The target is a LysM domain-containing protein from Halobacteriovorax: MRNRQESTKLNILKLLIVICITLPSFGDEIKSFLDVAKKHVGEYEVIKSNSRFCDSGTLAFLNSSKPKDGLRIGQTIFFGPFSKEKQIEKTSDGCKSTSRYKFENNKVTQFSEIIECPKKFKKLEAKSTQVLSFSDEQVSYHSVESKIKCIFKRKKGGN

The starting design is a helical minibinder of 81 residues: MSEEEEERKKEIVYFLVFQSKNLQKFADAMSVKEAEKIIKKLKKQIIDVLENLDLDDDLVENLEELLKELKKLRKKVKKRQ

Predicted complex (target, then binder):
């Protein structure tokens, strides 16, 4: 009886610690970011670029009914799925892919890692930091490690 | 070949590695038609790098593995039809 009660109290304490850790990060930062991103959905042209990977294209949600699933800018630049918690996935090559986001009203930063790869794929291990920013009718993209920078401007009439 | 140029080549390869892994995460959130279009574009970017940058064997191997992974991803996406 007493050992069960002590084990139950320990489990409740562990649960409370997890809740407390997650609660202080509360703010509807994801919603605030997504509300800004929704206003920027549309067609864009690249107006400033230091890379051929900055291709003109769409800012669009991957699934418009589930904006947290993510978004794409241009042709191949992706952010998401959006979450306050660090995400860890095993990819088909057996590596772990991690992703974590920092949200600001007009800006999201993604911190990613490829880690714990099998011996064959050990050289794929790396870090990536990418930033997406909104202002008026422009979208800014920056991949920190690759030094790729794109500035996209909303097309007139291409709504 | 300078150390700075070799680092830039490595960083370009890793940019493509990360975009490919992002696409693997997102393919299920897209329509089959949209996913296939983006897979094709990413493959073209990888092939362009292989043809136009003088990469060492390790970086070439990394990109060739990405092409294999994208081929598997395309098959997975096609099964959804």
């Amino acid at each position: 009886m007493r050992n069960r009660q002590e084990s139950t109290k320990l489990n409740i304490l562990k649960l409370l610690i997890v809740i407390c850790i997650t609660l202080p990060s509360f703010g509807d930062e994801i919603k605030s970011f997504l509300d800004v991103a929704k206003k920027h959905v549309g067609e864009y042209e690249v107006i400033k670029s230091n890379s051929r990977f900055c291709d003109s294209g769409t800012l669009a949600f991957l699934n418009s009914s589930k904006p947290k699933d993510g978004l794409r800018i241009g042709q191949t630049i992706f952010f998401g799925p959006f979450s306050k918690e660090k995400q860890i996935e095993k990819t088909s090559d057996g590596c772990k892919s991690t992703s974590r986001y920092k949200f600001e009203n007009n800006k999201v930063t993604q911190f990613s890692e490829i880690i714990e790869c099998p011996k064959k794929f050990k050289k794929l291990e790396a870090k990536s930091t990418q930033v997406l920013s909104f202002s008026d009718e422009q979208v800014s993209y920056h991949s920190v490690e690759s030094k790729i920078k794109c500035i996209f401007k909303r097309k007139k009439g291409g709504n | 070949m300078s150390e700075e140029e070799e680092e830039r080549k490595k960083e370009i390869v890793y940019f493509l590695v990360f975009q490919s892994k992002n696409l693997q995460k997102f393919a299920d959130a897209m329509s089959v038609k949209e996913a296939e279009k983006i897979i094709k574009k990413l493959k073209k970017q990888i092939i362009d790098v292989l043809e136009n940058l003088d990469l060492d064997d390790d970086l070439v191997e990394n990109l060739e593995e990405l092409l294999k992974e994208l081929k598997k991803l395309r098959k997975k996406v096609k099964k959804r039809q």

The site consists mostly of target strands and their neighboring loops. Along the binder's first helix, F15 sits against target F53, Y141 and I148, F18 lies over target I114 and A126, and F26 meets target L62, F78 and P81. The second helix pairs charges with target R52, D55 and R72, and the third reaches target K123.

All structures and binding effects here are a prediction model's presumably sensible guesses, not measurements. Each mutant is built on the best design so far, called the template, and is compared with it.

What does N22Y/I38V/L42S do to the starting design? Predicted affinity is higher, and this mutant becomes the template. Y22 keeps the asparagine's contact with target F78, reaches target Q110 and hydrogen-bonds to target S112. On the second helix, V38 and S42 touch much the same residues as their predecessors. The tyrosine is a plausible source of the gain, though the replacements are not tested separately.

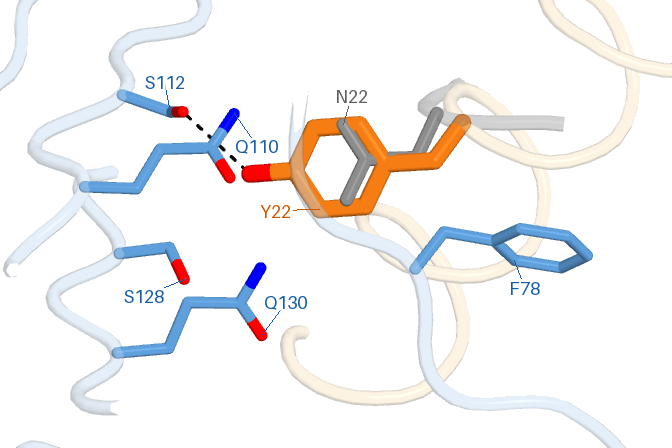
N22Y near target F78, Q110 and S112, with the old side chain gray, the new one orange and target residues blue. Each close-up shows one of several predicted models, with close polar atoms joined by dashes; only those that persist from model to model count as bonds in the text.

How does the first helix take E11L/K25R/A29D? The combination is predicted to destabilize the complex. R25 preserves the salt bridge to target E89, but L11 loses touch with target S146. D29 trades alanine's packing against target L62 for a position near target D69, where repulsion between the two acids may add to the cost.

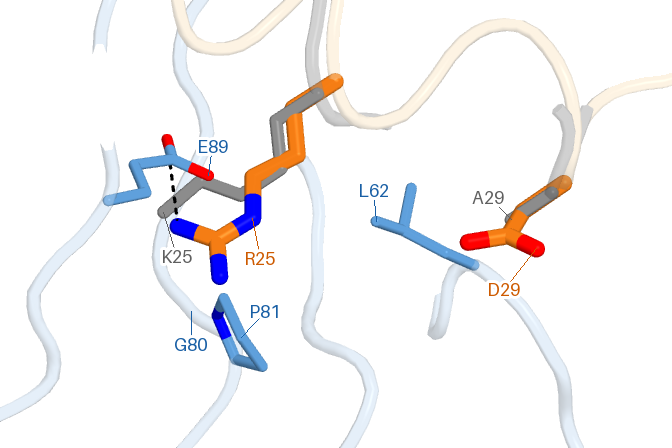
K25R and A29D with target L62, P81 and E89.

And if K25R comes as part of Q19T/K25R? Predicted affinity is much lower. Q19 hydrogen-bonds to target Q130 and the backbone of target F78, while the shorter threonine only rests against target T76 and F78. Because R25 keeps its salt bridge and adds a hydrogen bond to target S99, the loss of glutamine's bonds looks the likelier cause.

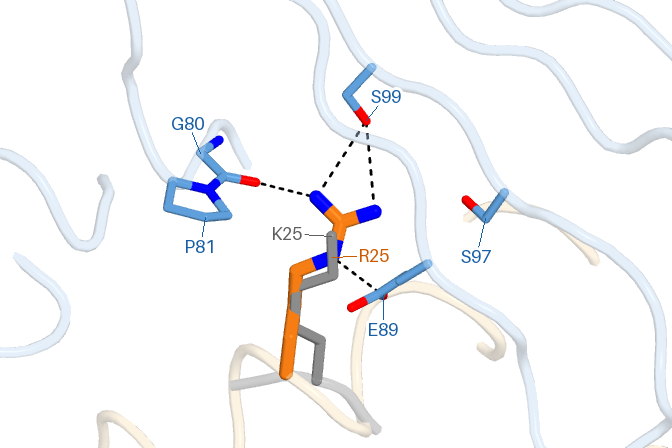
K25R beside target P81, E89 and S99.

What comes of E11D/F15Y? Predicted affinity is about the same, so the template stays. Y15 keeps phenylalanine's partners and adds target S146, which the shorter D11 no longer touches. The surface around binder position 15 seems able to accommodate a somewhat larger aromatic side chain.

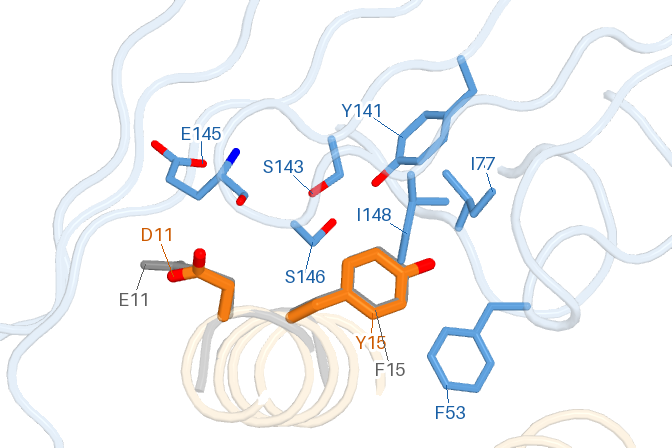
F15Y and E11D with target F53, Y141, E145 and S146.

Where does F18G/S42N/E69N lead? It is predicted to destabilize the complex severely. The F18 ring covers two stretches of target strand, S112 to I114 and A126 to S128, and glycine makes no lasting contact with either. That loss probably outweighs both N42's new hydrogen bond to the backbone of target Q75 and the removal of E69's negative charge from beside target D93.

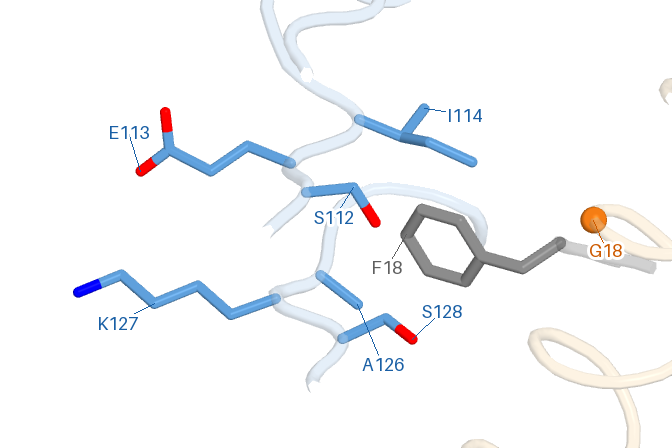
F18G over target S112, I114, A126 and S128.

How does F26I/Q45Y/V49Q compare? Predicted affinity is essentially unchanged, and the mutant is not kept. I26 holds on to target L62 and F78 but loses target F79 and P81. Y45 hydrogen-bonds to target D55 where glutamine bonds to target T76, and Q49, like valine, leans on target F53. Gains and losses may be cancelling.

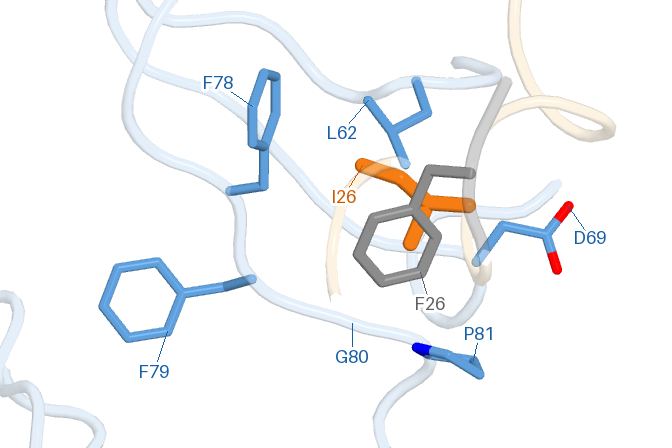
F26I among target L62, F78, F79 and P81.

What happens with F18L/K21L/K37D? This mutant has far lower predicted affinity. Of the broad patch under F18, leucine reaches only target I114, suggesting that hydrophobicity alone cannot stand in for a flat ring. L21 also gives up a salt bridge to target D93 while gaining contact with target T91. Position 37 has no stable contact either way.

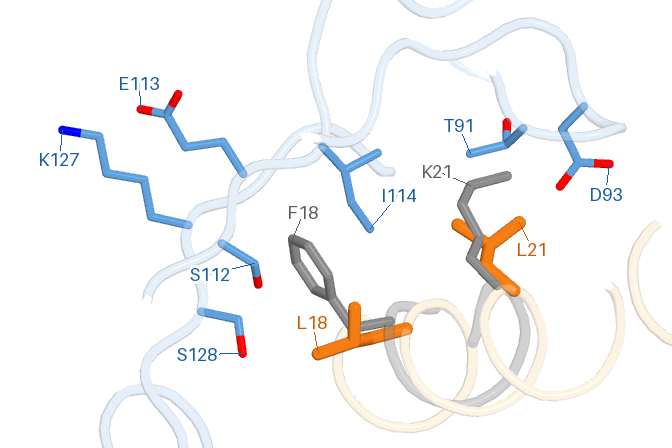
F18L and K21L with target T91, D93 and I114.

What about F18I/Q19Y/D58E? The set is predicted to destabilize the complex strongly. I18 covers target A126 to S128 but leaves the other stretch of strand. Y19 bonds to the backbone of target Q75 in place of glutamine's links to target F78 and Q130, and E58 preserves the salt bridge to target K123. Positions 18 and 19 could both contribute.

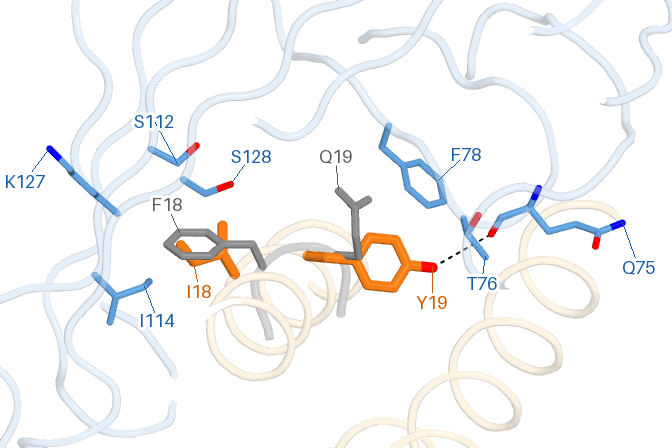
F18I and Q19Y with target Q75, F78, I114 and S128.

How does the second helix respond to K41E/D48E? Predicted affinity is lower. E48 still pairs with target R52, but K41E turns a salt bridge with target D55 into a meeting of two negative charges. That reversal is the most natural explanation.

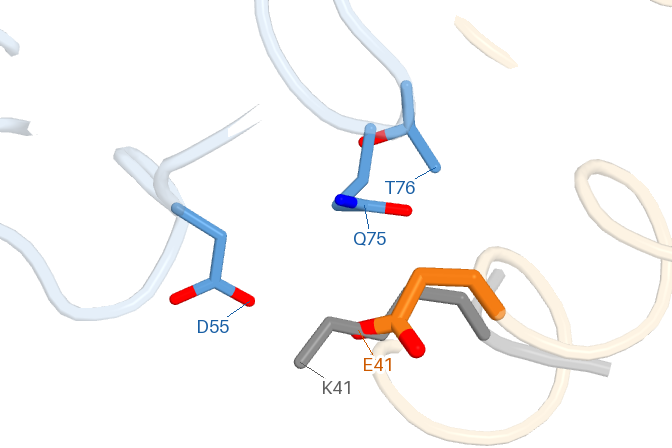
K41E next to target D55, Q75 and T76.

What is the effect of K21W/Q45A/E69H? Together they are predicted to destabilize the complex. W21 settles against target T91 and S97, abandoning lysine's contacts with target D93 and I114, while H69 hydrogen-bonds to that same D93. On the second helix, A45 cannot make glutamine's hydrogen bond to target T76, and binder K41 loses its salt bridge. The new contacts apparently do not repay the old.

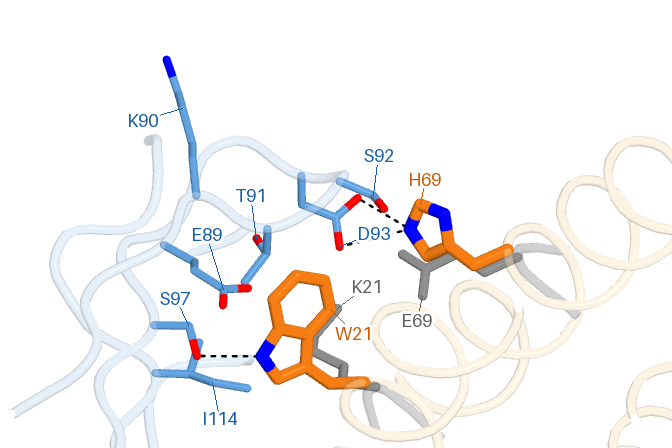
K21W and E69H near target T91, D93 and S97.

How does E6K/K25E fare? Predicted affinity is higher, and both replacements join the template. The contacts do not explain why. Position 6 makes no stable contact with the target, and E25 replaces a salt bridge to target E89 with a close like charge. Binder F26 picks up target G70, but binder K21 loses its salt bridge to target D93.

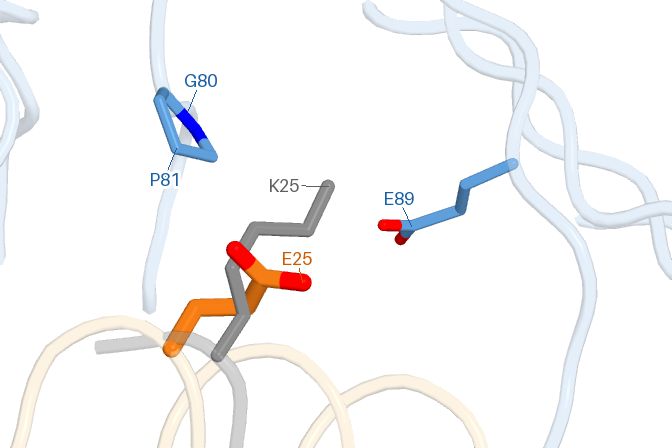
K25E beside target G80, P81 and E89.

What does V17F/E61D/E65Y bring? Predicted affinity holds about level, leaving the template as it is. F17 reaches target L124, whereas valine only grazes target I114. On the third helix, D61 keeps the salt bridge to target K123, and Y65 gains a hydrogen bond to target D93. Added contacts need not improve a prediction.

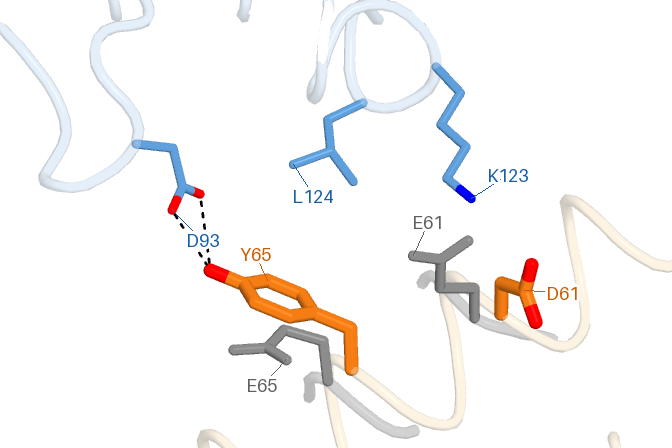
E65Y and E61D with target D93, K123 and L124.

What follows from E34K/D48Y? The pair is predicted to destabilize the complex greatly. In the template, E34 forms a salt bridge with target R72 and D48 with target R52. K34 loses contact, and Y48 lies against its arginine with no charge to offer. The target's arginines seem to favor acidic partners, though the cost cannot be divided between the replacements.

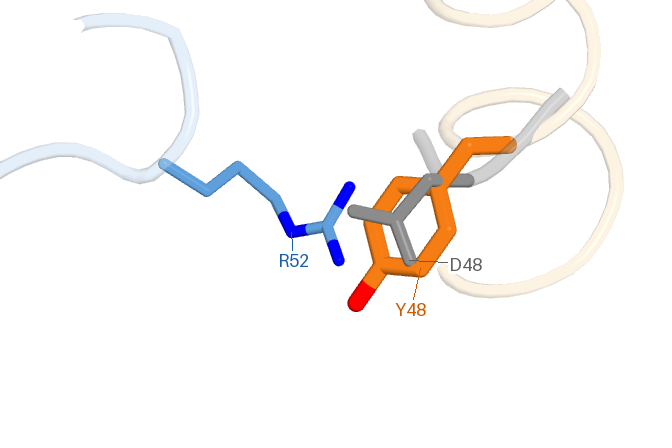
D48Y beside target R52.

Which way does F15W/Y22G/L53F go? It is predicted to stabilize the complex and becomes the template. W15 keeps target F53 and I148, adds target I77 and hydrogen-bonds to target Y141, which a phenylalanine side chain cannot do. G22 gives up tyrosine's hydrogen bond and only brushes target F78, while the binder's new F53, in a loop, just grazes target R52. Tryptophan may drive the gain, but it is not tested alone. Y22 evidently is dispensable here.

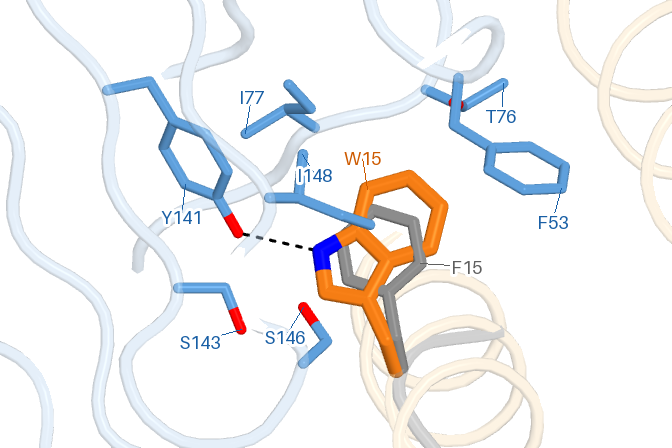
F15W among target F53, I77, Y141 and I148.

How does this template take K21Y/F26I? The mutant's predicted affinity is lower. Y21 keeps target I114 and adds a hydrogen bond to target D93. However, F26 now spreads across target L62, S64, D69, G70, F78, G80 and P81, of which isoleucine retains only L62 and F78. The earlier mutant containing F26I shows no net cost, so the difference may lie in the ring's wider footprint here or in the accompanying replacements.

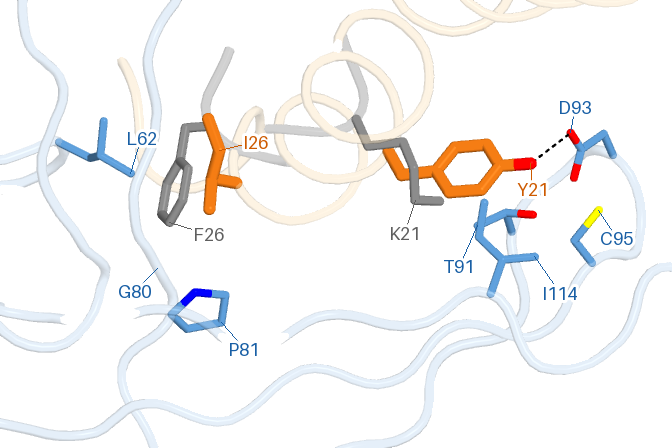
F26I and K21Y with target L62, P81, D93 and I114.

What does W15L/F26M/E61Q do? Predicted affinity is sharply lower. L15 loses the hydrogen bond to target Y141 and the packing against target I77 and I148. M26 no longer reaches target S64, D69 or G70, and neutral Q61 drops the salt bridge to target K123. Each loss could play a part.

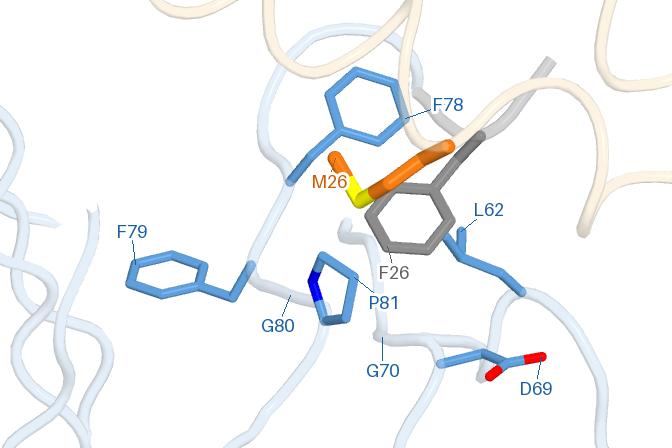
F26M among target L62, D69, G70 and F78.

And F26L/E34Q? This pair is predicted to destabilize the complex. Like methionine, L26 keeps target L62, F78, G80 and P81 but misses the rest of the ring's patch. Q34 resembles glutamate in shape, yet it is uncharged and hardly meets target R72. Both reduced packing and the missing salt bridge are plausible causes.

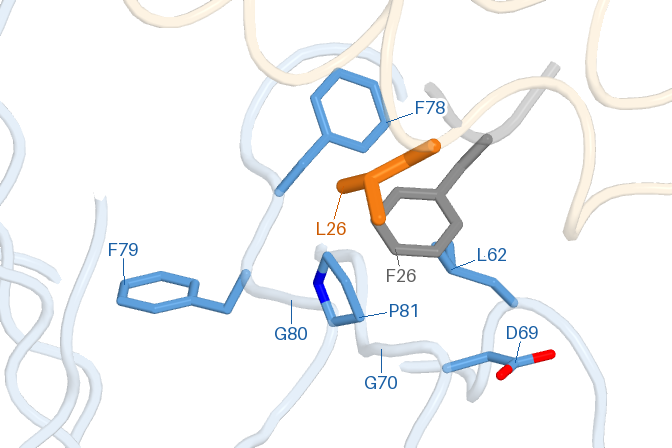
F26L with target L62, G70, F78 and P81.

What is the result of E25N/V38S/K41R? Predicted affinity is lower, so the template stands. N25 turns the like-charge encounter with target E89 into a hydrogen bond, and R41 keeps the salt bridge to target D55. S38 exchanges valine's packing against target R72 and F78 for hydrogen bonds to target Q75. Since polar groups must shed water to bond at an interface, that may be a poor trade.

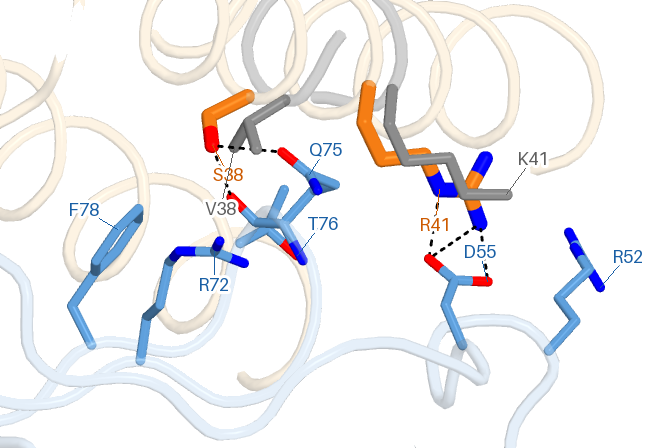
K41R and V38S with target D55, R72, Q75 and F78.

The best design overall carries E6K/F15W/N22G/K25E/I38V/L42S/L53F relative to the start. Its predicted affinity is much higher than the starting design's, and its interface is modelled with confidence.

Its sequence is: MSEEEKERKKEIVYWLVFQSKGLQEFADAMSVKEAEKVIKKSKKQIIDVLENFDLDDDLVENLEELLKELKKLRKKVKKRQ

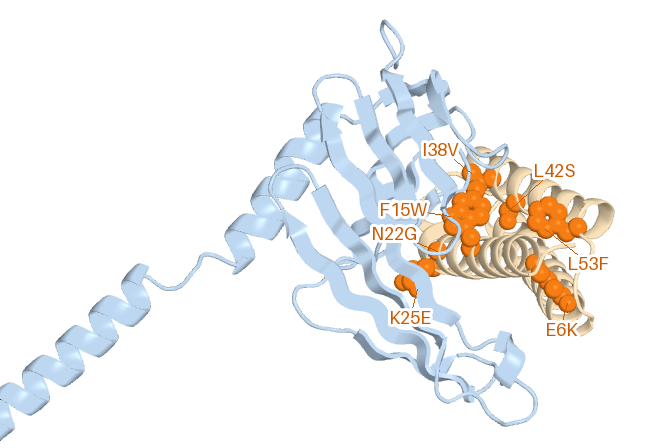
The whole final complex, with the target pale blue, the binder pale orange and the side chains that differ from the start as orange spheres.

Against this target, the predictions favor a first helix with broad aromatic side chains at positions 15, 18 and 26. The best design has tryptophan at 15, combining packing with a hydrogen bond to target Y141, though phenylalanine and tyrosine also fit. Phenylalanine is favored at 18, where every mutant with glycine, leucine or isoleucine has much lower predicted affinity. It also covers the most surface at 26, although isoleucine is tolerated in one combination. Between these rings, glutamine is preferred at 19, bonding to target Q130 and the backbone of target F78.

On the second helix, the predictions favor matched charges: acids at 34 and 48 facing target R72 and R52, and a positive residue at 41 facing target D55. A small hydrophobic side chain at 38 and a hydrogen-bonding one at 45 complete that face, while an acid at 61 on the third helix pairs with target K123. Preferences at 22 and 25 are less clear, and the contacts do not account for the glycine and glutamate found there.

The changes to avoid appear to be shrinking the three aromatic anchors, replacing Q19, and neutralizing or reversing the second helix's paired charges. New hydrogen bonds elsewhere rarely seem to make up for such losses. Because every mutant combines replacements, these preferences remain inferences from patterns across the predictions.